Client: A phenylalanine in one of the target's loops stands out at this site. How does a binder fit around it? The target is a G domain-containing protein from Cyanophyceae, possibly just one domain of it.

Target sequence: MIQSSLPTLASFGQTGTGKTSLSNTLFGLNWCTDYAVACTQVVTRHEGKILSEINKGEDWTWQLCDTPGVGESEYADEEHFAQVYETFHSADVILWVIQADTRAFAEDQKALLKLTENGKNRPQAHYVIALNQIDRVYPENWDFVKNCPSSEQSSFIPEKINIVYERFSPYIPIRKTNIVPCSVLLSYGLENLVNVINEFEPKGVSCNEFI

Starting 94-residue minibinder: MSESEKYSKLSSALSDIQRSVIEKNDYSKDEMRKVASAKADVFTNFRFRLVESDDPEAVVAEMVEFLKKQGKDKGYSEEDLEELAEKILEVLNQ

The predicted pose of the binder on its target:
Amino acid sequence: MIQSSLPTLASFGQTGTGKTSLSNTLFGLNWCTDYAVACTQVVTRHEGKILSEINKGEDWTWQLCDTPGVGESEYADEEHFAQVYETFHSADVILWVIQADTRAFAEDQKALLKLTENGKNRPQAHYVIALNQIDRVYPENWDFVKNCPSSEQSSFIPEKINIVYERFSPYIPIRKTNIVPCSVLLSYGLENLVNVINEFEPKGVSCNEFI
Amino acid sequence: MSESEKYSKLSSALSDIQRSVIEKNDYSKDEMRKVASAKADVFTNFRFRLVESDDPEAVVAEMVEFLKKQGKDKGYSEEDLEELAEKILEVLNQ
Repeated sequence: MIQSSLPTLASFGQTGTGKTSLSNTLFGLNWCTDYAVACTQVVTRHEGKILSEINKGEDWTWQLCDTPGVGESEYADEEHFAQVYETFHSADVILWVIQADTRAFAEDQKALLKLTENGKNRPQAHYVIALNQIDRVYPENWDFVKNCPSSEQSSFIPEKINIVYERFSPYIPIRKTNIVPCSVLLSYGLENLVNVINEFEPKGVSCNEFI
Repeated sequence: MSESEKYSKLSSALSDIQRSVIEKNDYSKDEMRKVASAKADVFTNFRFRLVESDDPEAVVAEMVEFLKKQGKDKGYSEEDLEELAEKILEVLNQ
């Protein structure tokens, strides 16, 4: 396999978490014609850059990979799962998207057990969790004028981060600082999410572009 | 003005209009979410065209028609859309 010069950003998560909406928002996609495929590909791929109003860091060109929702039939199908497994194990950044107002992580944990072969094979990637729909965190009284959590929500967000950390850290080497509150719909926290994504370690200096 | 500065000022103009619409109406939480989503819709559909077009006035007019179709469900009046168009053109003409 020829070593790619583009870093891979692969997104995972349950259906309904806003996983695809996050990709569209970060990369300026509409998903109409760019991902149309004539074959049975399960993972949708796009080459592009994160939009400059969101990305204030290094201006990477990414191989963006969007995977089927965890718990969908593709995870049970051997051939489809092999494509998802390959994506998980080849990514430079694994972006796992969850809903901030859920405590239902069983499908995510089950998928991670399969993808890591019960913890025996965890890829050396930069792990990031997007804690999406943060505006719905109890008591759901978001400050829409300032576009920020209310004082009450702010006091609960660290507790939510701790819960997510406890539920995911047995399966992946996630850090609390890589669990990022955001709202795709409200355009909140996306700069910080991208800052955390950009903390990945690029593949070494072994690229063949000598001059 | 750099393209990065233009994108940032466009985002600010959208946020200002969003704030104004929310402040002057007594919307439910779900209605306020619809109002707040317009920024993402504009950037998803128009951001490159607004900055890079040879005819930005035509792109703004198209953007306004796009938002009129969505504005029935998102709480923007025609007056709000006119104000937005004016602010965006001010940014683009700097």

Consultant: All structures and outcomes here come from computational prediction, with nothing measured. That phenylalanine is F144, and the binder's I22, M32 and R33 lie against it. R33 also pairs with the target's D135 and E140, while binder R47 and F48 meet a separate target loop carrying L51 and E53.

Client: What does M32->Q do in the opening round?

Consultant: Predicted binding is improved, making this the baseline. On binder helix 2, glutamine rests against target F144 as methionine did. Binder K29 moves from the backbone of target E140 to that of W142, also touching N141 and F144, while R33 loses its E140 salt bridge. The position apparently tolerates a polar tip.

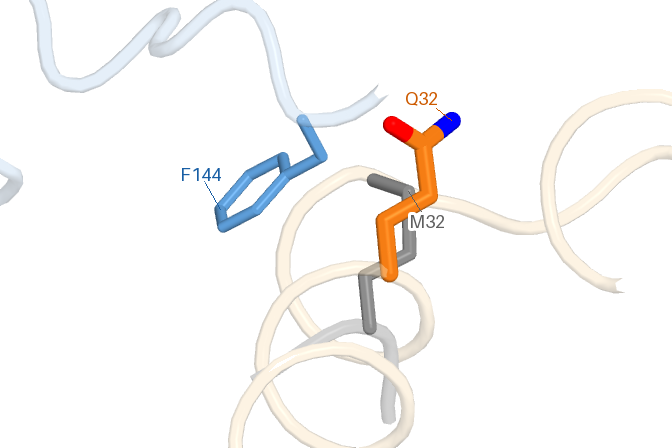
M32->Q beside target F144, with the old side chain gray, the new one orange and target residues blue. Dashes in these pictures mark polar contacts in a single prediction; the text counts only contacts that most of the models share.

Client: And R33->Y?

Consultant: It scores far below the baseline and is dropped. Arginine on helix 2 forms a salt bridge with target D135 and lies against F144 and the like-charged R136. Tyrosine gives up that charge pairing, but no reliable pose emerges to show the cause.

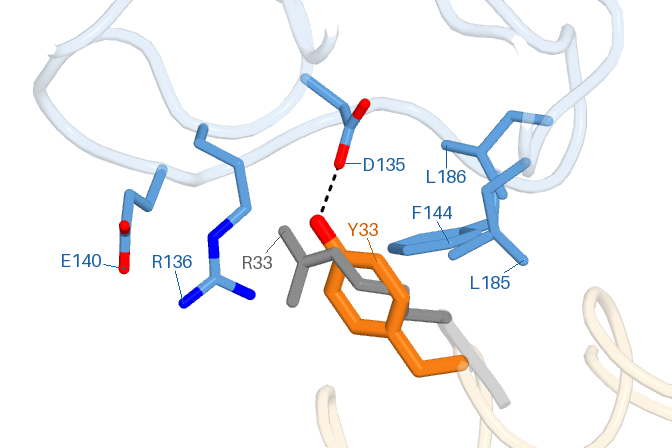
R33->Y with target D135, R136, E140, F144, L185 and L186.

Client: What about reversing a charge with K29->E?

Consultant: That is predicted to impair binding, so lysine stays. Glutamate still touches target F144 but loses the N141 contact and the hydrogen bond to the W142 backbone. It cannot donate that bond, and this acidic loop probably disfavors another negative charge.

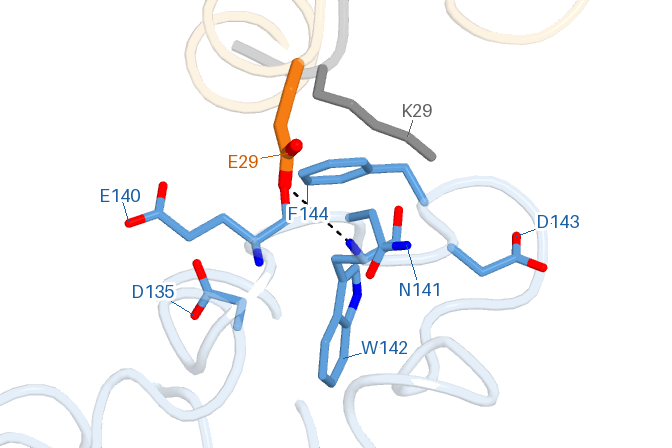
K29->E with target D135 and the loop from E140 to F144.

Client: How does R19->A fare?

Consultant: It is predicted to stabilize the complex and joins the baseline. Arginine on helix 1 leans on target V145, which alanine only grazes. Binder I22 now reaches V145, and R33 reaches target L185, so removing bulk may let the neighbors settle closer.

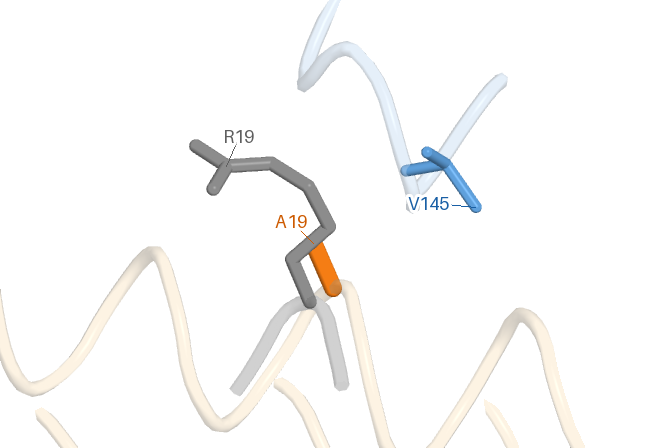
R19->A beside target V145.

Client: Next is F43->Y + R47->K, both on helix 2.

Consultant: Predicted binding is reduced, and neither is kept. Tyrosine adds a hydrogen bond to target E53, which phenylalanine only brushes. Lysine, however, loses arginine's E53 salt bridge and its packing against L51. Binder I22 also leaves F144 and V145, and R33 leaves L185. Losing arginine's reach is a plausible cause, though the edits are not separated.

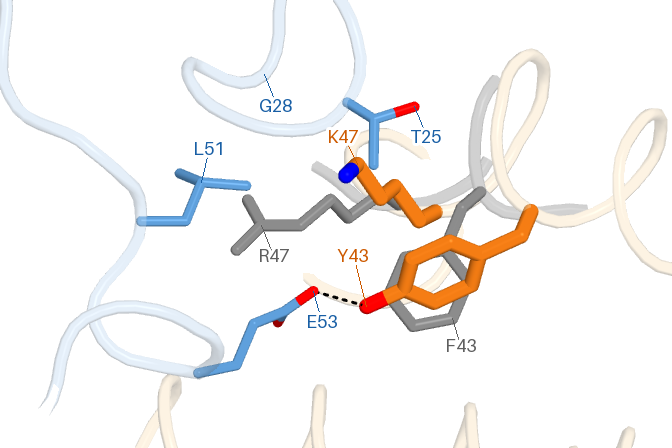
F43->Y + R47->K with target T25, G28, L51 and E53.

Client: What happens with R33->Y + I88->M?

Consultant: The pair scores above the baseline, and both are carried forward. Tyrosine replaces the salt bridge to target D135 with a hydrogen bond and lays its ring against F144, L185 and L186, with no positive charge beside R136. Binder K29 returns to E140 in a salt bridge, S8 hydrogen-bonds to target K56, and F43 meets E53. Position 88, on helix 4, has no lasting target contact either way. The earlier tyrosine variant had neither A19 nor M88, so context evidently matters and no single edit earns the credit.

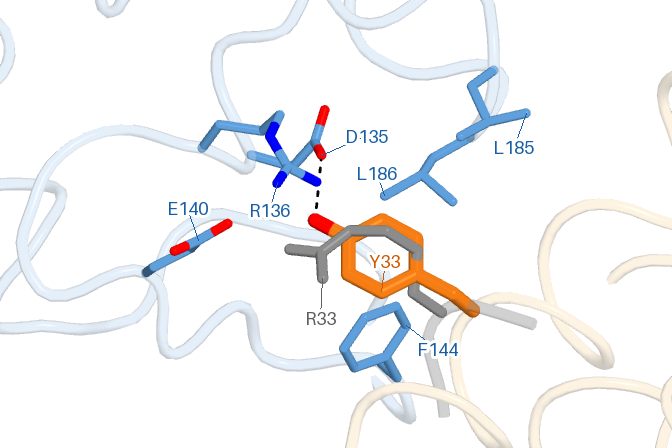
R33->Y with target D135, R136, E140, F144, L185 and L186.

Client: And K72->L, in a binder loop?

Consultant: Predicted binding is sharply reduced, so it is set aside. Neither residue holds a target contact, although binder F43 slips off E53. The contacts do not explain so large a drop.

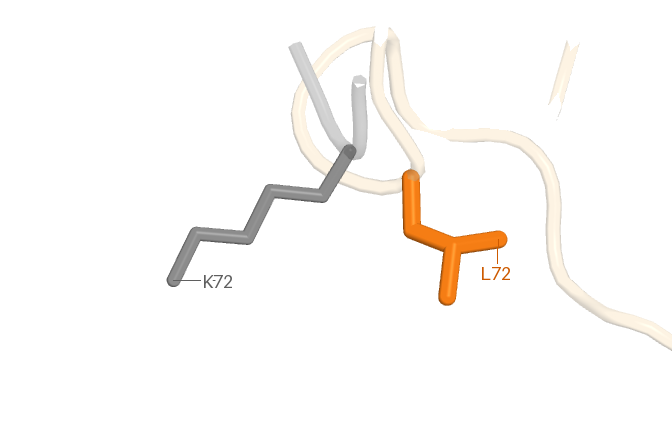
K72->L, with no target residue close enough to draw.

Client: What comes of E23->D + Y27->F + T44->S + G75->E?

Consultant: Together they are predicted to improve binding, and all enter the baseline. Aspartate on helix 1 sits against target V145 as glutamate did. Helix 2 position 44 and loop positions 27 and 75 make no sustained target contact, old or new. The source of the gain is unclear.

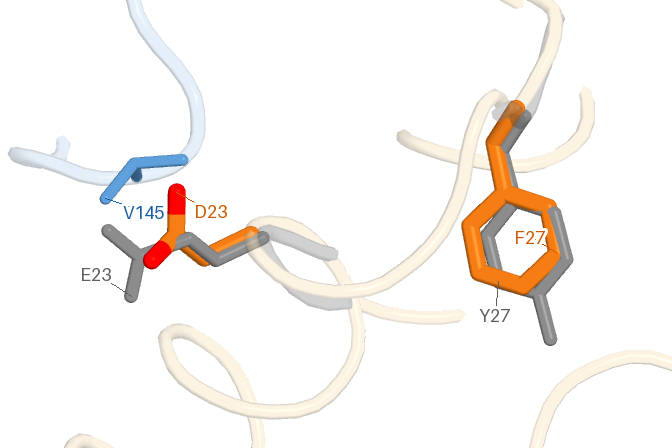
E23->D and Y27->F with target V145.

Client: How about A40->D?

Consultant: That is predicted to destabilize the complex severely, and alanine remains. On helix 2, alanine just brushes target L185, while aspartate finds no stable partner. Binder S8 loses target K56, and F43 and R47 lose their packing on E53. A charge beside that leucine may unsettle the fit.

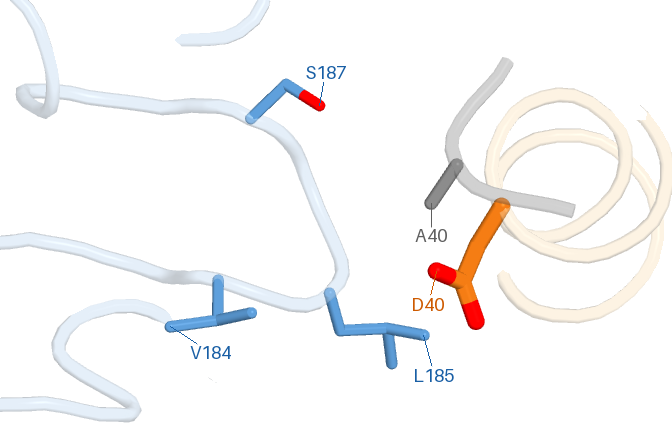
A40->D near target V184, L185 and S187.

Client: And its neighbor, D41->A?

Consultant: Predicted binding is essentially unchanged, so the baseline keeps aspartate. Neither side chain engages the target, which fits the indifference.

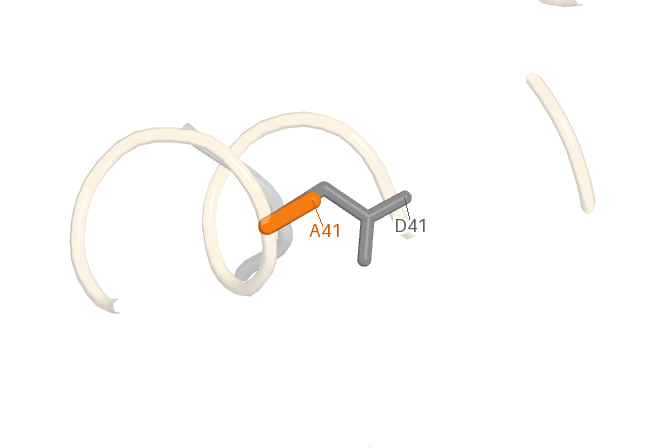
D41->A, with no target residue within drawing range.

Client: What does F43->W do?

Consultant: It scores above the baseline and is adopted. Tryptophan keeps phenylalanine's packing against target E53 and adds a hydrogen bond, though binder A36 loses touch with F144. A broad ring with a donor seems to suit this glutamate. Tyrosine made such a bond too, but alongside R47->K, which may have masked a benefit.

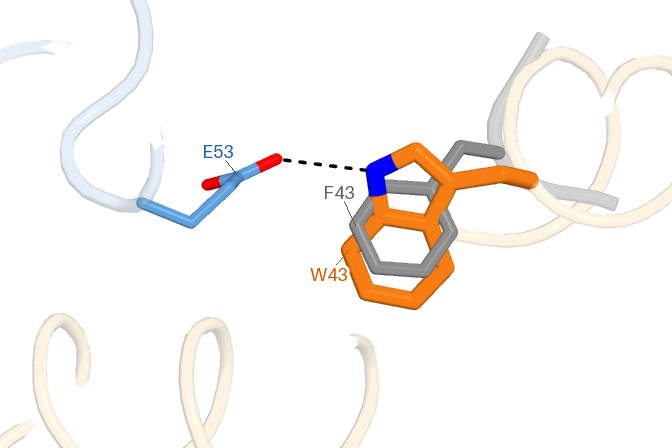
F43->W beside target E53.

Client: Then D23->L + W43->F?

Consultant: Predicted binding is greatly reduced, and both are discarded. Leucine touches target V145 as aspartate does. Phenylalanine stays against E53 without the hydrogen bond, and binder A36 regains F144. Undoing the tryptophan probably costs something, but leucine's share is unresolved.

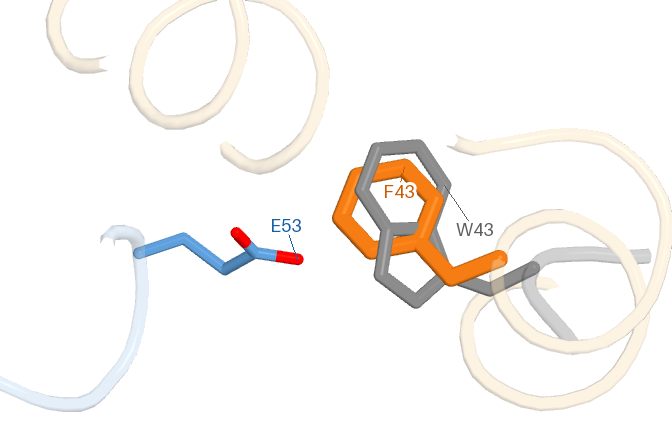
W43->F beside target E53.

Client: Where does S11->F + A36->G land?

Consultant: Far below the baseline, so neither is retained. Serine on helix 1 lies at the fringe of target E53, and alanine on helix 2 skims L185 and L186. The variant has no dependable pose. The ring might crowd the interface, or glycine might loosen the helix.

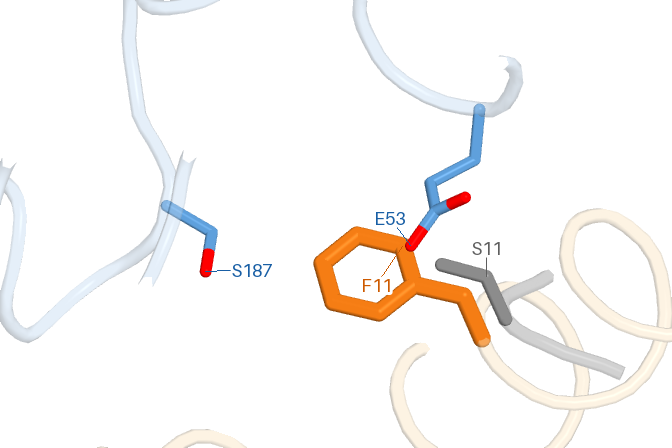
S11->F with target E53 and S187.

Client: What about K29->N?

Consultant: It is predicted to impair binding severely, so K29 stays. Lysine gives target E140 both a salt bridge and a backbone hydrogen bond, whereas the asparagine variant cannot be placed with confidence. Taken with the glutamate result, this suggests a need for a long, positive side chain.

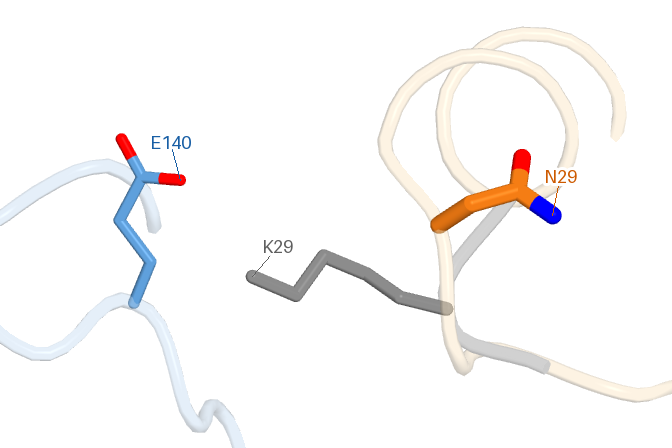
K29->N near target E140, with the variant overlaid on the earlier design's pose.

Client: And Y7->K?

Consultant: It scores far below the baseline and is not taken up. Tyrosine on helix 1 rests against target E53, while lysine scarcely reaches E53 or L51. The binder shifts, with S8 losing target K56, and I22 and D23 leaving V145. The ring's packing seems more useful here than an opposite charge.

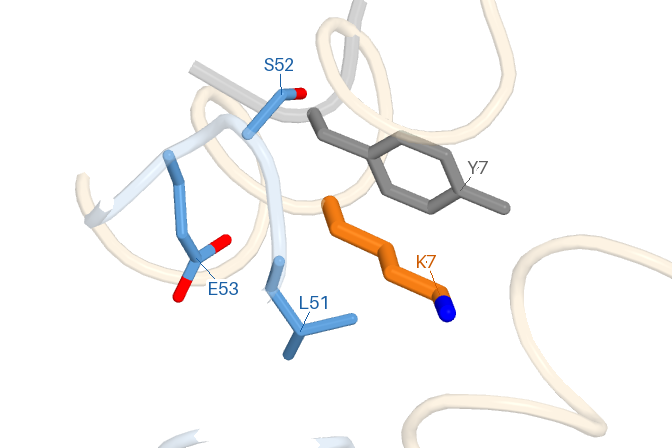
Y7->K with target L51, S52 and E53.

Client: Which design comes out best overall?

Consultant: The baseline reached with F43->W, which scores far above the start and has a confidently predicted interface. It carries R19->A + E23->D + Y27->F + M32->Q + R33->Y + F43->W + T44->S + G75->E + I88->M.

Final sequence: MSESEKYSKLSSALSDIQASVIDKNDFSKDEQYKVASAKADVWSNFRFRLVESDDPEAVVAEMVEFLKKQGKDKEYSEEDLEELAEKMLEVLNQ

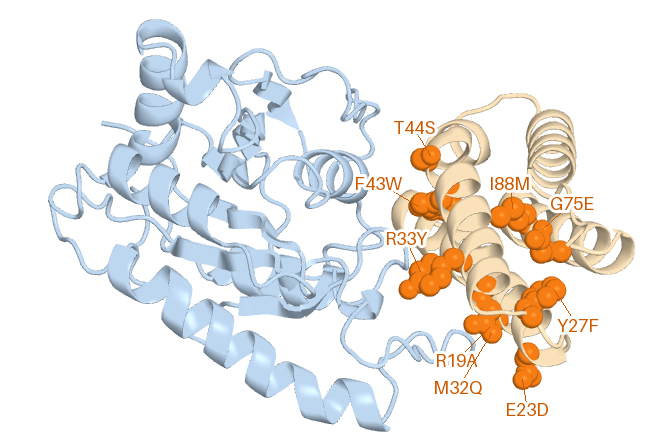
The final complex, with the target pale blue, the binder pale orange and side chains that differ from the start as orange spheres.

Client: So what does this target want from a binder?

Consultant: The predictions favor holding two patches. Around target F144 and V145, they favor a small residue at binder position 19, hydrophobic I22, glutamine at 32 and a long, positive K29 reaching E140. Y33 spans D135 and the L185 and L186 surface, though it is favored only in a design that also has A19 and M88.

Around target E53, they favor an aromatic ring at binder position 7, a hydrogen-bonding tryptophan at 43 and arginine at 47 for its salt bridge and L51 packing, with S8 bonding to K56 nearby.

They disfavor an acidic or short neutral residue at 29, aspartate at 40, lysine at 7, and S11->F combined with A36->G. Leucine at 72 is also disfavored, so even positions away from the target need care.